Biochemist: A methionine on one of the target's helices lies against several binder side chains at once. The target is a carboxymuconolactone decarboxylase-like domain-containing protein from the Bacteroidota/Chlorobiota group, and the design is a 65-residue minibinder.

Target: MTQFKLHTLESAPEGSKEILEAALKQNGFVPNLYGIMAESPEVLKAYTQMNQLFNETSLSPVEKNIVWLTVSYHNSCHYCMAIHSMAAKMFKVPEVMIEALRNNKPLNDAKLEALRKFTALLVEKRGWASDDEVQEFLEAGFSQKNVLEIIVGIGQKIISNYVNHLAHTPLDKQIEAFKWEARS

Starting design: GQFKEAFVAFAKGFIEQAADEGNPEMAEALRRFVRDFLREHGDNDDYDPEEVLQDFLALHRRLLQ

Predicted structure:
């Protein structure tokens, strides 16, 4: 039993209702993650604003999905792996790439593989990449701007990964088919 | 292929939720949308995935009123 209330639009604190209403309108449902975060309007606002800003970065849609899935894999977040697997499968990320990301396997494209490796490195080392590791990433075709943008994506996912760990956030019916379980 | 399978799985979540919440008319309307989509496009890709998703969500929003 979770110690965290899964809010509905009706039960949510007043400060969270506008954001939940927007999510319902945009997504067709209120993600269970948002229902958990809604207990604190400031947390829900921080998360949704960070998600918006990460989406506005110069990373391509495929690159953004690599970041989300890589961070969530390395933090073992079942909820975020499911929801980002669903999104990736619906919007032009190749199936072979999604399967590689779900299993922590190298990608076939060298530039995208550099992104996966660097993102994983930042998560595992808590940001302590060496100068050589950063240089290798830049030489793969990314910019210093992209390094900063990846860090925003990591921050976004740490918030959701940690909330989901503590709250045991159940999968929404809309994402159950995309279930992922961490390997031991 | 990949979009169709993912969209059907995603849409089934809405259909199941409607049924569980005691709204069989919504469940049937959403099921009909999916069935019509698969009948028209099961063996072709002559559609825009984003438009299909937006049309489905718009139907769902209309039925929530």
């Amino acid at each position: 039993m979770t110690q965290f209330k899964l809010h509905t639009l009706e039960s949510a604190p007043e400060g969270s209702k506008e954001i939940l209403e927007a999510a319902l309108k945009q997504n067709g449902f209120v993600p269970n993650l948002y229902g958990i975060m809604a207990e604190s309007p400031e947390v829900l606002k921080a998360y949704t604003q960070m998600n918006q800003l990460f989406n506005e970065t110069s990373l391509s849609p495929v690159e953004k999905n690599i970041v989300w899935l890589t961070v969530s894999y390395h933090n073992s977040c079942h909820y975020c792996m499911a929801i980002h697997s669903m999104a990736a499968k619906m919007f032009k990320v190749p199936e072979v790439m999604i399967e590689a990301l779900r299993n922590n396997k190298p990608l076939n494209d060298a530039k995208l593989e550099a992104l996966r490796k660097f993102t994983a490195l930042l998560v595992e080392k808590r940001g302590w990449a060496s100068d050589d590791e950063v240089q290798e990433f830049l030489e793969a075709g990314f910019s210093q701007k992209n390094v900063l943008e990846i860090i925003v994506g990591i921050g976004q996912k740490i918030i959701s990964n940690y909330v989901n760990h503590l709250a045991h956030t159940p999968l929404d019916k809309q994402i159950e088919a995309f279930k992922w379980e961490a390997r031991s | 292929g990949q979009f169709k399978e993912a969209f059907v799985a995603f849409a089934k979540g809405f259909i199941e939720q409607a049924a569980d919440e005691g709204n069989p008319e919504m469940a049937e309307a959403l099921r009909r949308f999916v069935r019509d989509f698969l009948r028209e496009h099961g063996d072709n890709d002559d559609y825009d995935p984003e438009e299909v998703l937006q049309d489905f969500l718009a139907l769902h929003r209309r039925l929530l009123q």

Structural biologist: That is the target's Met90, and the binder's first and third helices meet the surface around it. All the structures and effects here come from computation, not experiment.

Biochemist: The binder's Asn44 sits in a loop and has no steady contact with the target. Is threonine in its place a gain or a loss?

Structural biologist: Seemingly neither; the prediction is a wash. Threonine stays clear of the target too, so this exchange of small polar residues probably goes unfelt. The starting sequence remains the working design.

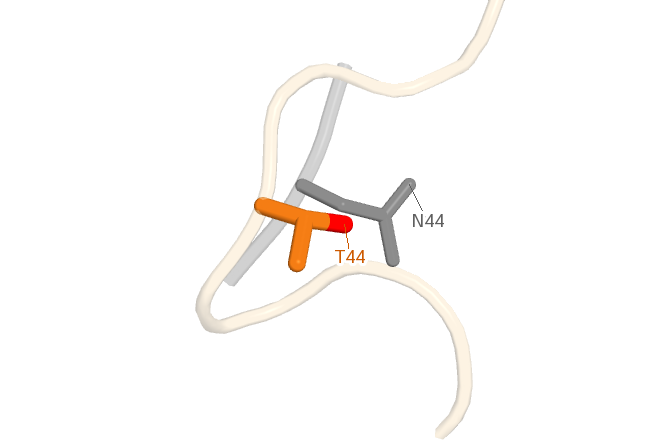
Threonine in place of Asn44, with no target residue near enough to draw; close-ups show the old side chain gray, the new one orange and target residues blue. Here and below, any dashes link polar atoms that lie close in one sampled model; a bond that most other predictions lack is treated as absent in the text.

Biochemist: Gly13, in the first helix, only grazes the target's Lys173 and Gln174. Tell me if serine there compromises binding.

Structural biologist: Yes, predicted binding is badly compromised. Serine presses against Gln174, while the binder's Gln2 loses its hydrogen bond to the Lys89 backbone, Ala9 leaves Phe178 and Phe14 leaves Phe29. Even a small side chain appears to push the helix off its seat, so glycine stays.

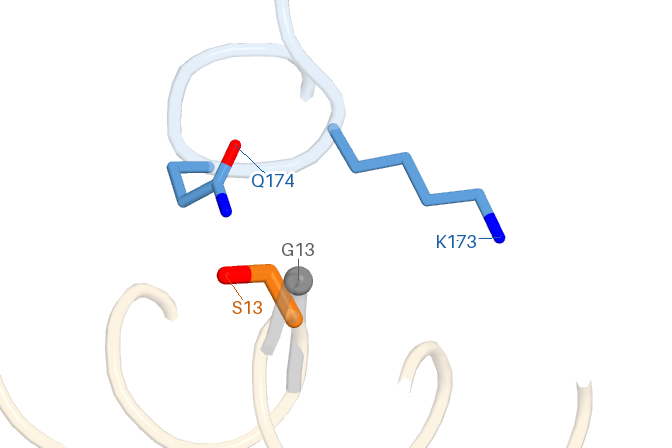
Serine in place of Gly13, with the target's Lys173 and Gln174.

Biochemist: The binder's Phe3 rests on Met90. What happens with tryptophan in its place?

Structural biologist: Predicted binding stays put. Tryptophan also lies against Met90, though Gln2 loses its bond to Lys89 and the binder's Leu53 parts from Phe91. Either ring seems able to cover the methionine, and phenylalanine is retained.

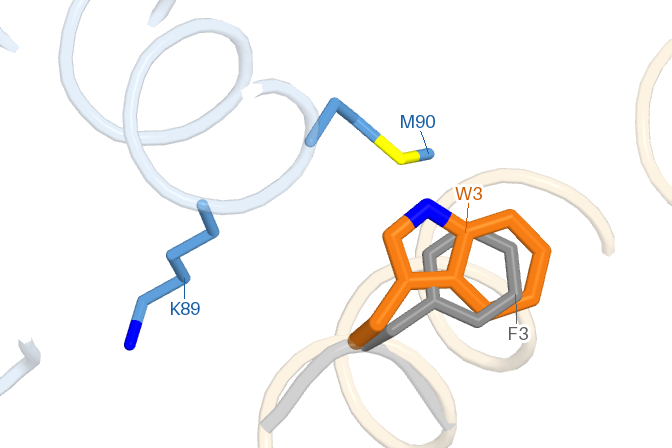
Tryptophan in place of Phe3, with the target's Lys89 and Met90.

Biochemist: In the third helix, His60 hydrogen-bonds to the backbone of the target's Gly28. With tyrosine in its place, should the mutant keep, gain or lose binding?

Structural biologist: It is likely to lose some, and is set aside. Tyrosine leans on Gly28 without making the hydrogen bond. Its hydroxyl may sit too far out to serve that exposed backbone.

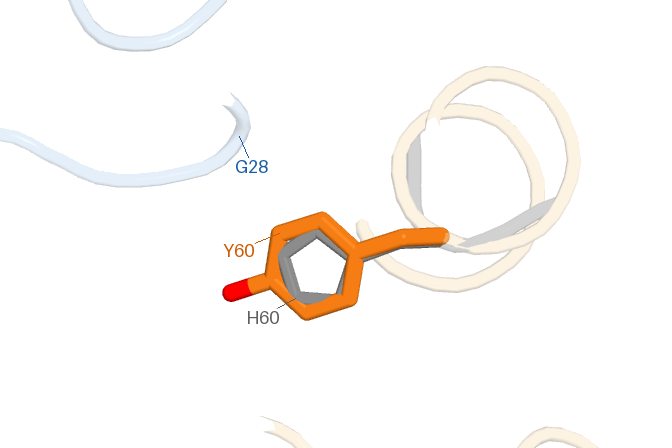
Tyrosine in place of His60, with the target's Gly28.

Biochemist: True or false: with glutamine in place of His60, the mutant no longer binds as well as the working design.

Structural biologist: False; it is predicted to bind about as well. Glutamine keeps the bond to Gly28, plausibly because its amide has much the same reach as a histidine nitrogen. With nothing gained, histidine stays.

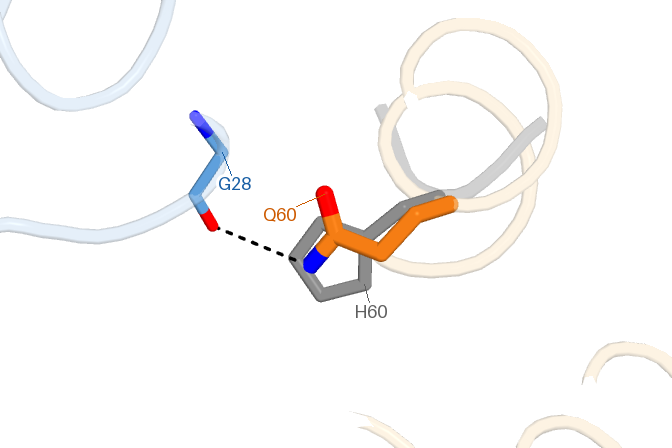
Glutamine in place of His60, with the target's Gly28.

Biochemist: Val8, in the first helix, has no lasting contact with the target. How does alanine in its place compare?

Structural biologist: It outperforms the working design in predicted affinity and replaces it. Alanine makes no steady contact either, and the binder's Arg61 stops resting against Lys25, so the contacts don't explain the gain. Alanine favors a helix more than valine does, which may steady the binder.

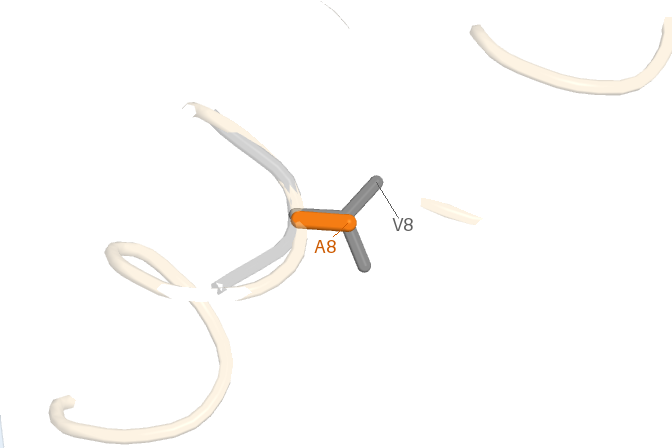
Alanine in place of Val8, with no target residue near enough to draw.

Biochemist: Leu57, in the third helix, lies against the target's Asn27. Is tyrosine there a gain or a loss?

Structural biologist: Seemingly neither, in the prediction. Tyrosine touches Asn27 and Gly28 and hydrogen-bonds to the Asn27 backbone. That bond may only repay the cost of taking water away from the polar groups. Leucine remains.

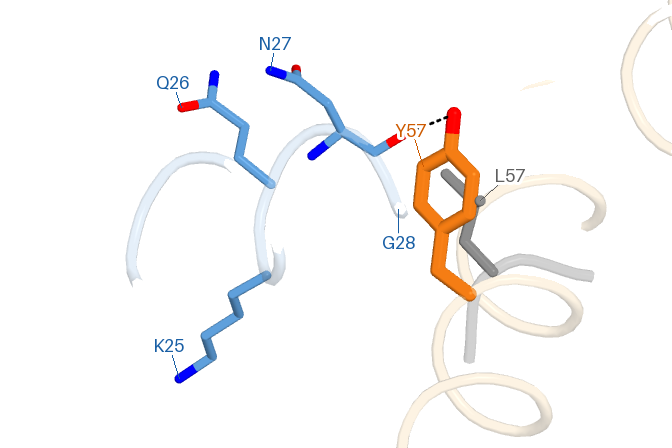
Tyrosine in place of Leu57, with the target's Lys25, Gln26, Asn27 and Gly28.

Biochemist: The binder's Phe10 nestles among Phe29, Met86, Met90 and Gln174. Does tryptophan in its place compromise binding?

Structural biologist: No, predicted binding is intact, though no better. Tryptophan keeps both methionines and Gln174 but gives up Phe29. Flexible methionines can probably adjust to either ring, and we stay with phenylalanine.

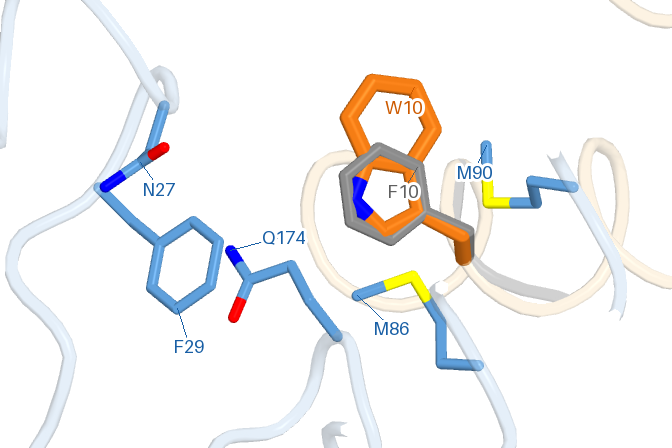
Tryptophan in place of Phe10, with the target's Asn27, Phe29, Met86, Met90 and Gln174.

Biochemist: One turn along, the binder's Phe14 touches Gly28, Phe29 and Gln174. What happens with isoleucine in its place?

Structural biologist: Predicted binding increases, and this becomes the working design. Isoleucine keeps Gly28 and Gln174 and lets go of Phe29. The binder's His60 and Leu64 now reach Leu24, Arg61 settles back against Lys25, and Glu16 is no longer near the like-charged Glu176 of the target. Removing the ring may let the third helix sit closer.

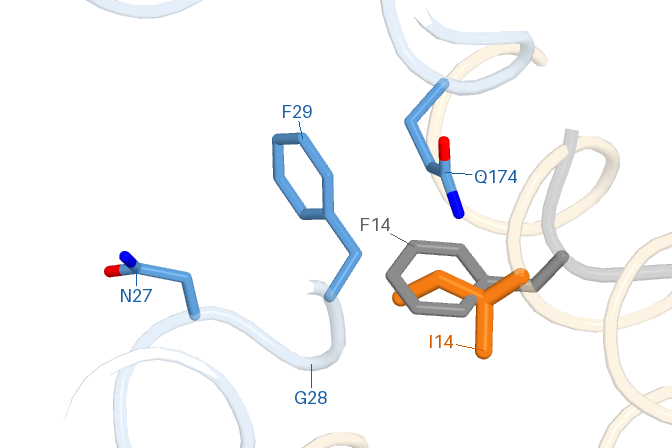
Isoleucine in place of Phe14, with the target's Asn27, Gly28, Phe29 and Gln174.

Biochemist: So the binder's Leu64 now meets Leu24. With valine in place of Leu64, is binding kept, gained or lost?

Structural biologist: Some is likely to be lost. Valine hardly reaches Leu24, which suggests this hydrophobic contact needs leucine's length. Leucine stays.

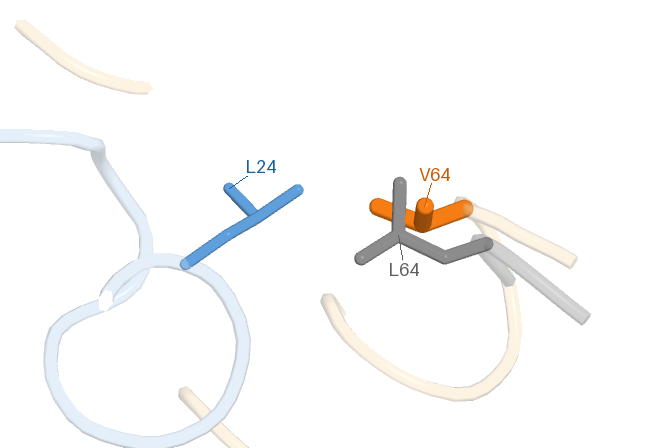
Valine in place of Leu64, with the target's Leu24.

Biochemist: Phe7, in the first helix, just brushes Met90. True or false: tryptophan in its place binds less well than the working design.

Structural biologist: True, it is predicted to bind less well, and is dropped. Tryptophan also only brushes Met90, so the contacts offer no explanation. The larger ring may fit poorly among the binder's own helices.

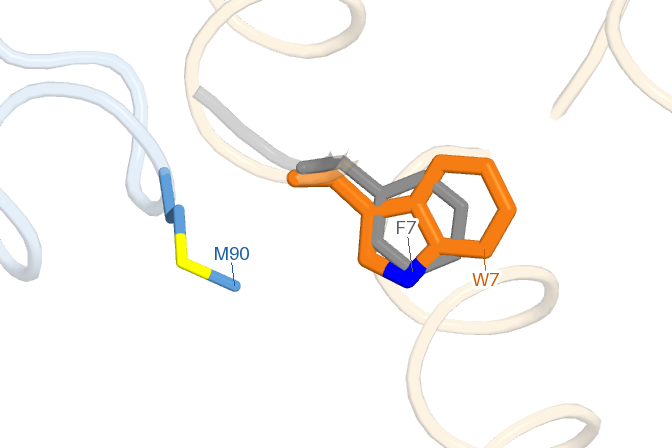
Tryptophan in place of Phe7, with the target's Met90.

Biochemist: The binder's Ile14 lies against Gly28 and Gln174. How does valine in its place compare?

Structural biologist: It outperforms isoleucine in predicted affinity and is carried forward. Valine keeps only the contact with Gln174. Each step down in size, from phenylalanine to isoleucine to valine, helps, so space here is probably tight.

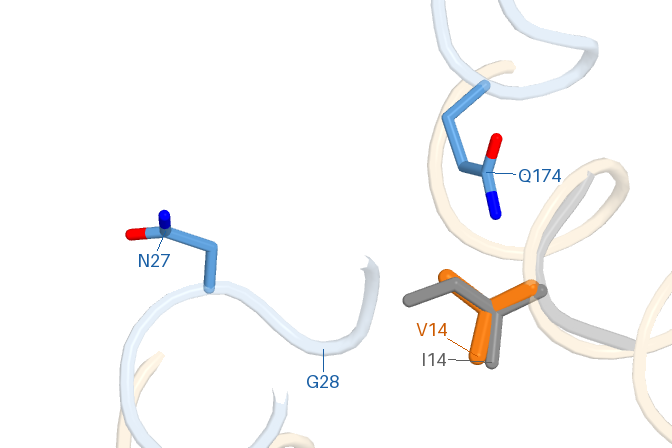
Valine in place of Ile14, with the target's Asn27, Gly28 and Gln174.

Biochemist: The binder's Gln17 hydrogen-bonds to Gln174. Is leucine in place of Gln17 a gain or a loss?

Structural biologist: Seemingly a large loss in predicted binding. Leucine cannot make that bond and scarcely meets Gln174. The target's amide apparently needs a polar partner here, so glutamine is kept.

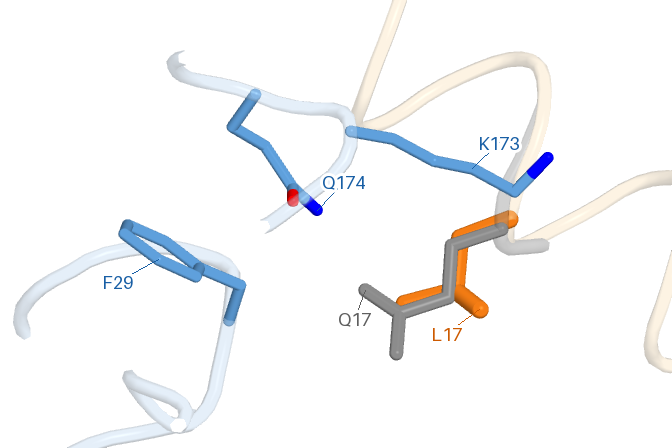
Leucine in place of Gln17, with the target's Phe29, Lys173 and Gln174.

Biochemist: In the current working design, Phe7 sits against Met90. Tell me if tyrosine in its place compromises binding.

Structural biologist: Yes, predicted binding suffers severely, and the mutant is discarded. It has no reliable modelled position on the target, so there are no contacts to read. Perhaps the added hydroxyl lands somewhere cramped and nonpolar.

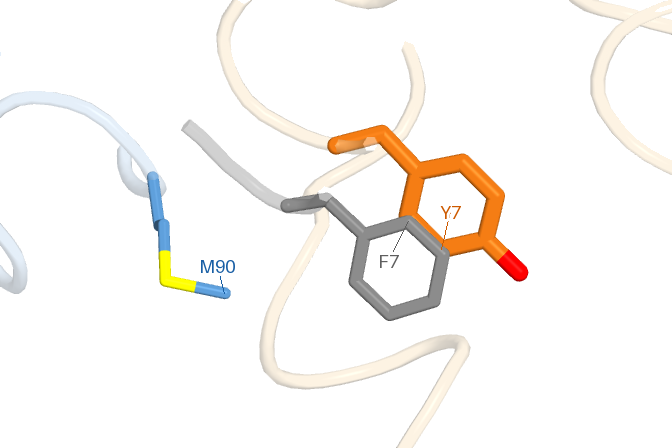
Tyrosine in place of Phe7, laid onto the earlier design's pose, with the target's Met90.

Biochemist: And what happens with glutamate in place of that same Phe7?

Structural biologist: Predicted binding decreases sharply, again without a trustworthy placement. Glutamate removes the ring and puts a charge beside Met90. Together with tryptophan and tyrosine, it suggests a snug, nonpolar space that suits phenylalanine, which stays.

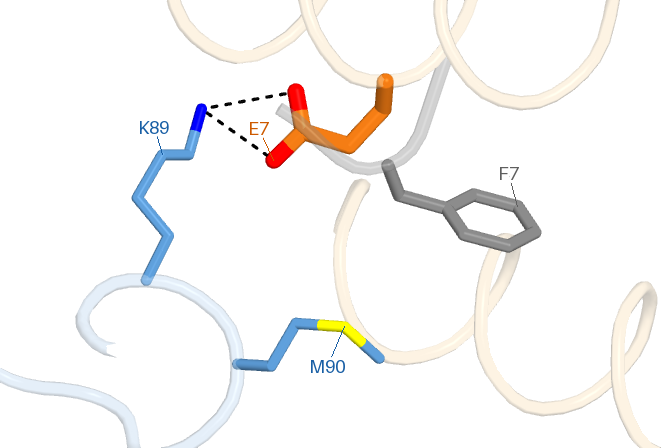
Glutamate in place of Phe7, with the target's Lys89 and Met90.

Biochemist: The binder's Ala6 touches Lys89 and Phe178. With methionine in its place, should the mutant keep, gain or lose binding?

Structural biologist: It is likely to lose a great deal. Methionine adds contacts with Met86 and Met90, but Gln2 loses its bond to Lys89, Phe3 leaves Met90 and Ala9 leaves Phe178. The long side chain probably wedges the helix away, so alanine remains.

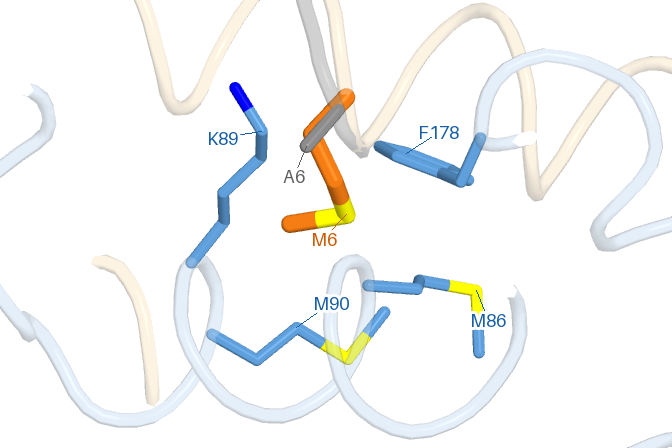
Methionine in place of Ala6, with the target's Met86, Lys89, Met90 and Phe178.

Biochemist: Which design comes out best overall?

Structural biologist: The one with two mutations, alanine in place of Val8 and valine in place of Phe14. Its predicted binding is far better than the starting design's, and its interface is modelled with confidence.

Final design: GQFKEAFAAFAKGVIEQAADEGNPEMAEALRRFVRDFLREHGDNDDYDPEEVLQDFLALHRRLLQ

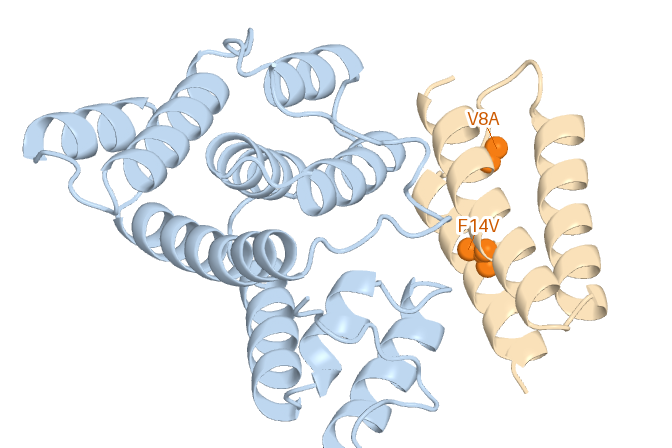
The final complex, with the target pale blue, the binder pale orange and the side chains that differ from the start as orange spheres.

Biochemist: What does this target want from a binder?

Structural biologist: The predictions favor a hydrophobic center around the target's Met90, covered by the binder's Phe3, Phe7, Phe10 and Leu53. Tryptophan is tolerated at 3 and 10, while 7 prefers phenylalanine. The first helix does best with small residues: alanine at 6, glycine at 13, valine at 14 and, away from the target, alanine at 8.

Polar contacts edge that center. Gln17 bonds to Gln174 and appears important. Gln2 bonds to the backbone of Lys89 and Val93, Arg61 bonds to that of Lys25, and Asp20 forms a salt bridge with Lys173, though no mutant tests those directly. On the third helix, the predictions favor leucine at 64 to reach Leu24. Histidine or glutamine suits 60, although His60 ends up against Leu24 and Gly28 without its earlier hydrogen bond.

They disfavor added bulk at 6, 13 and 14, a larger or polar residue at 7, leucine at 17, tyrosine at 60 and a shorter side chain at 64.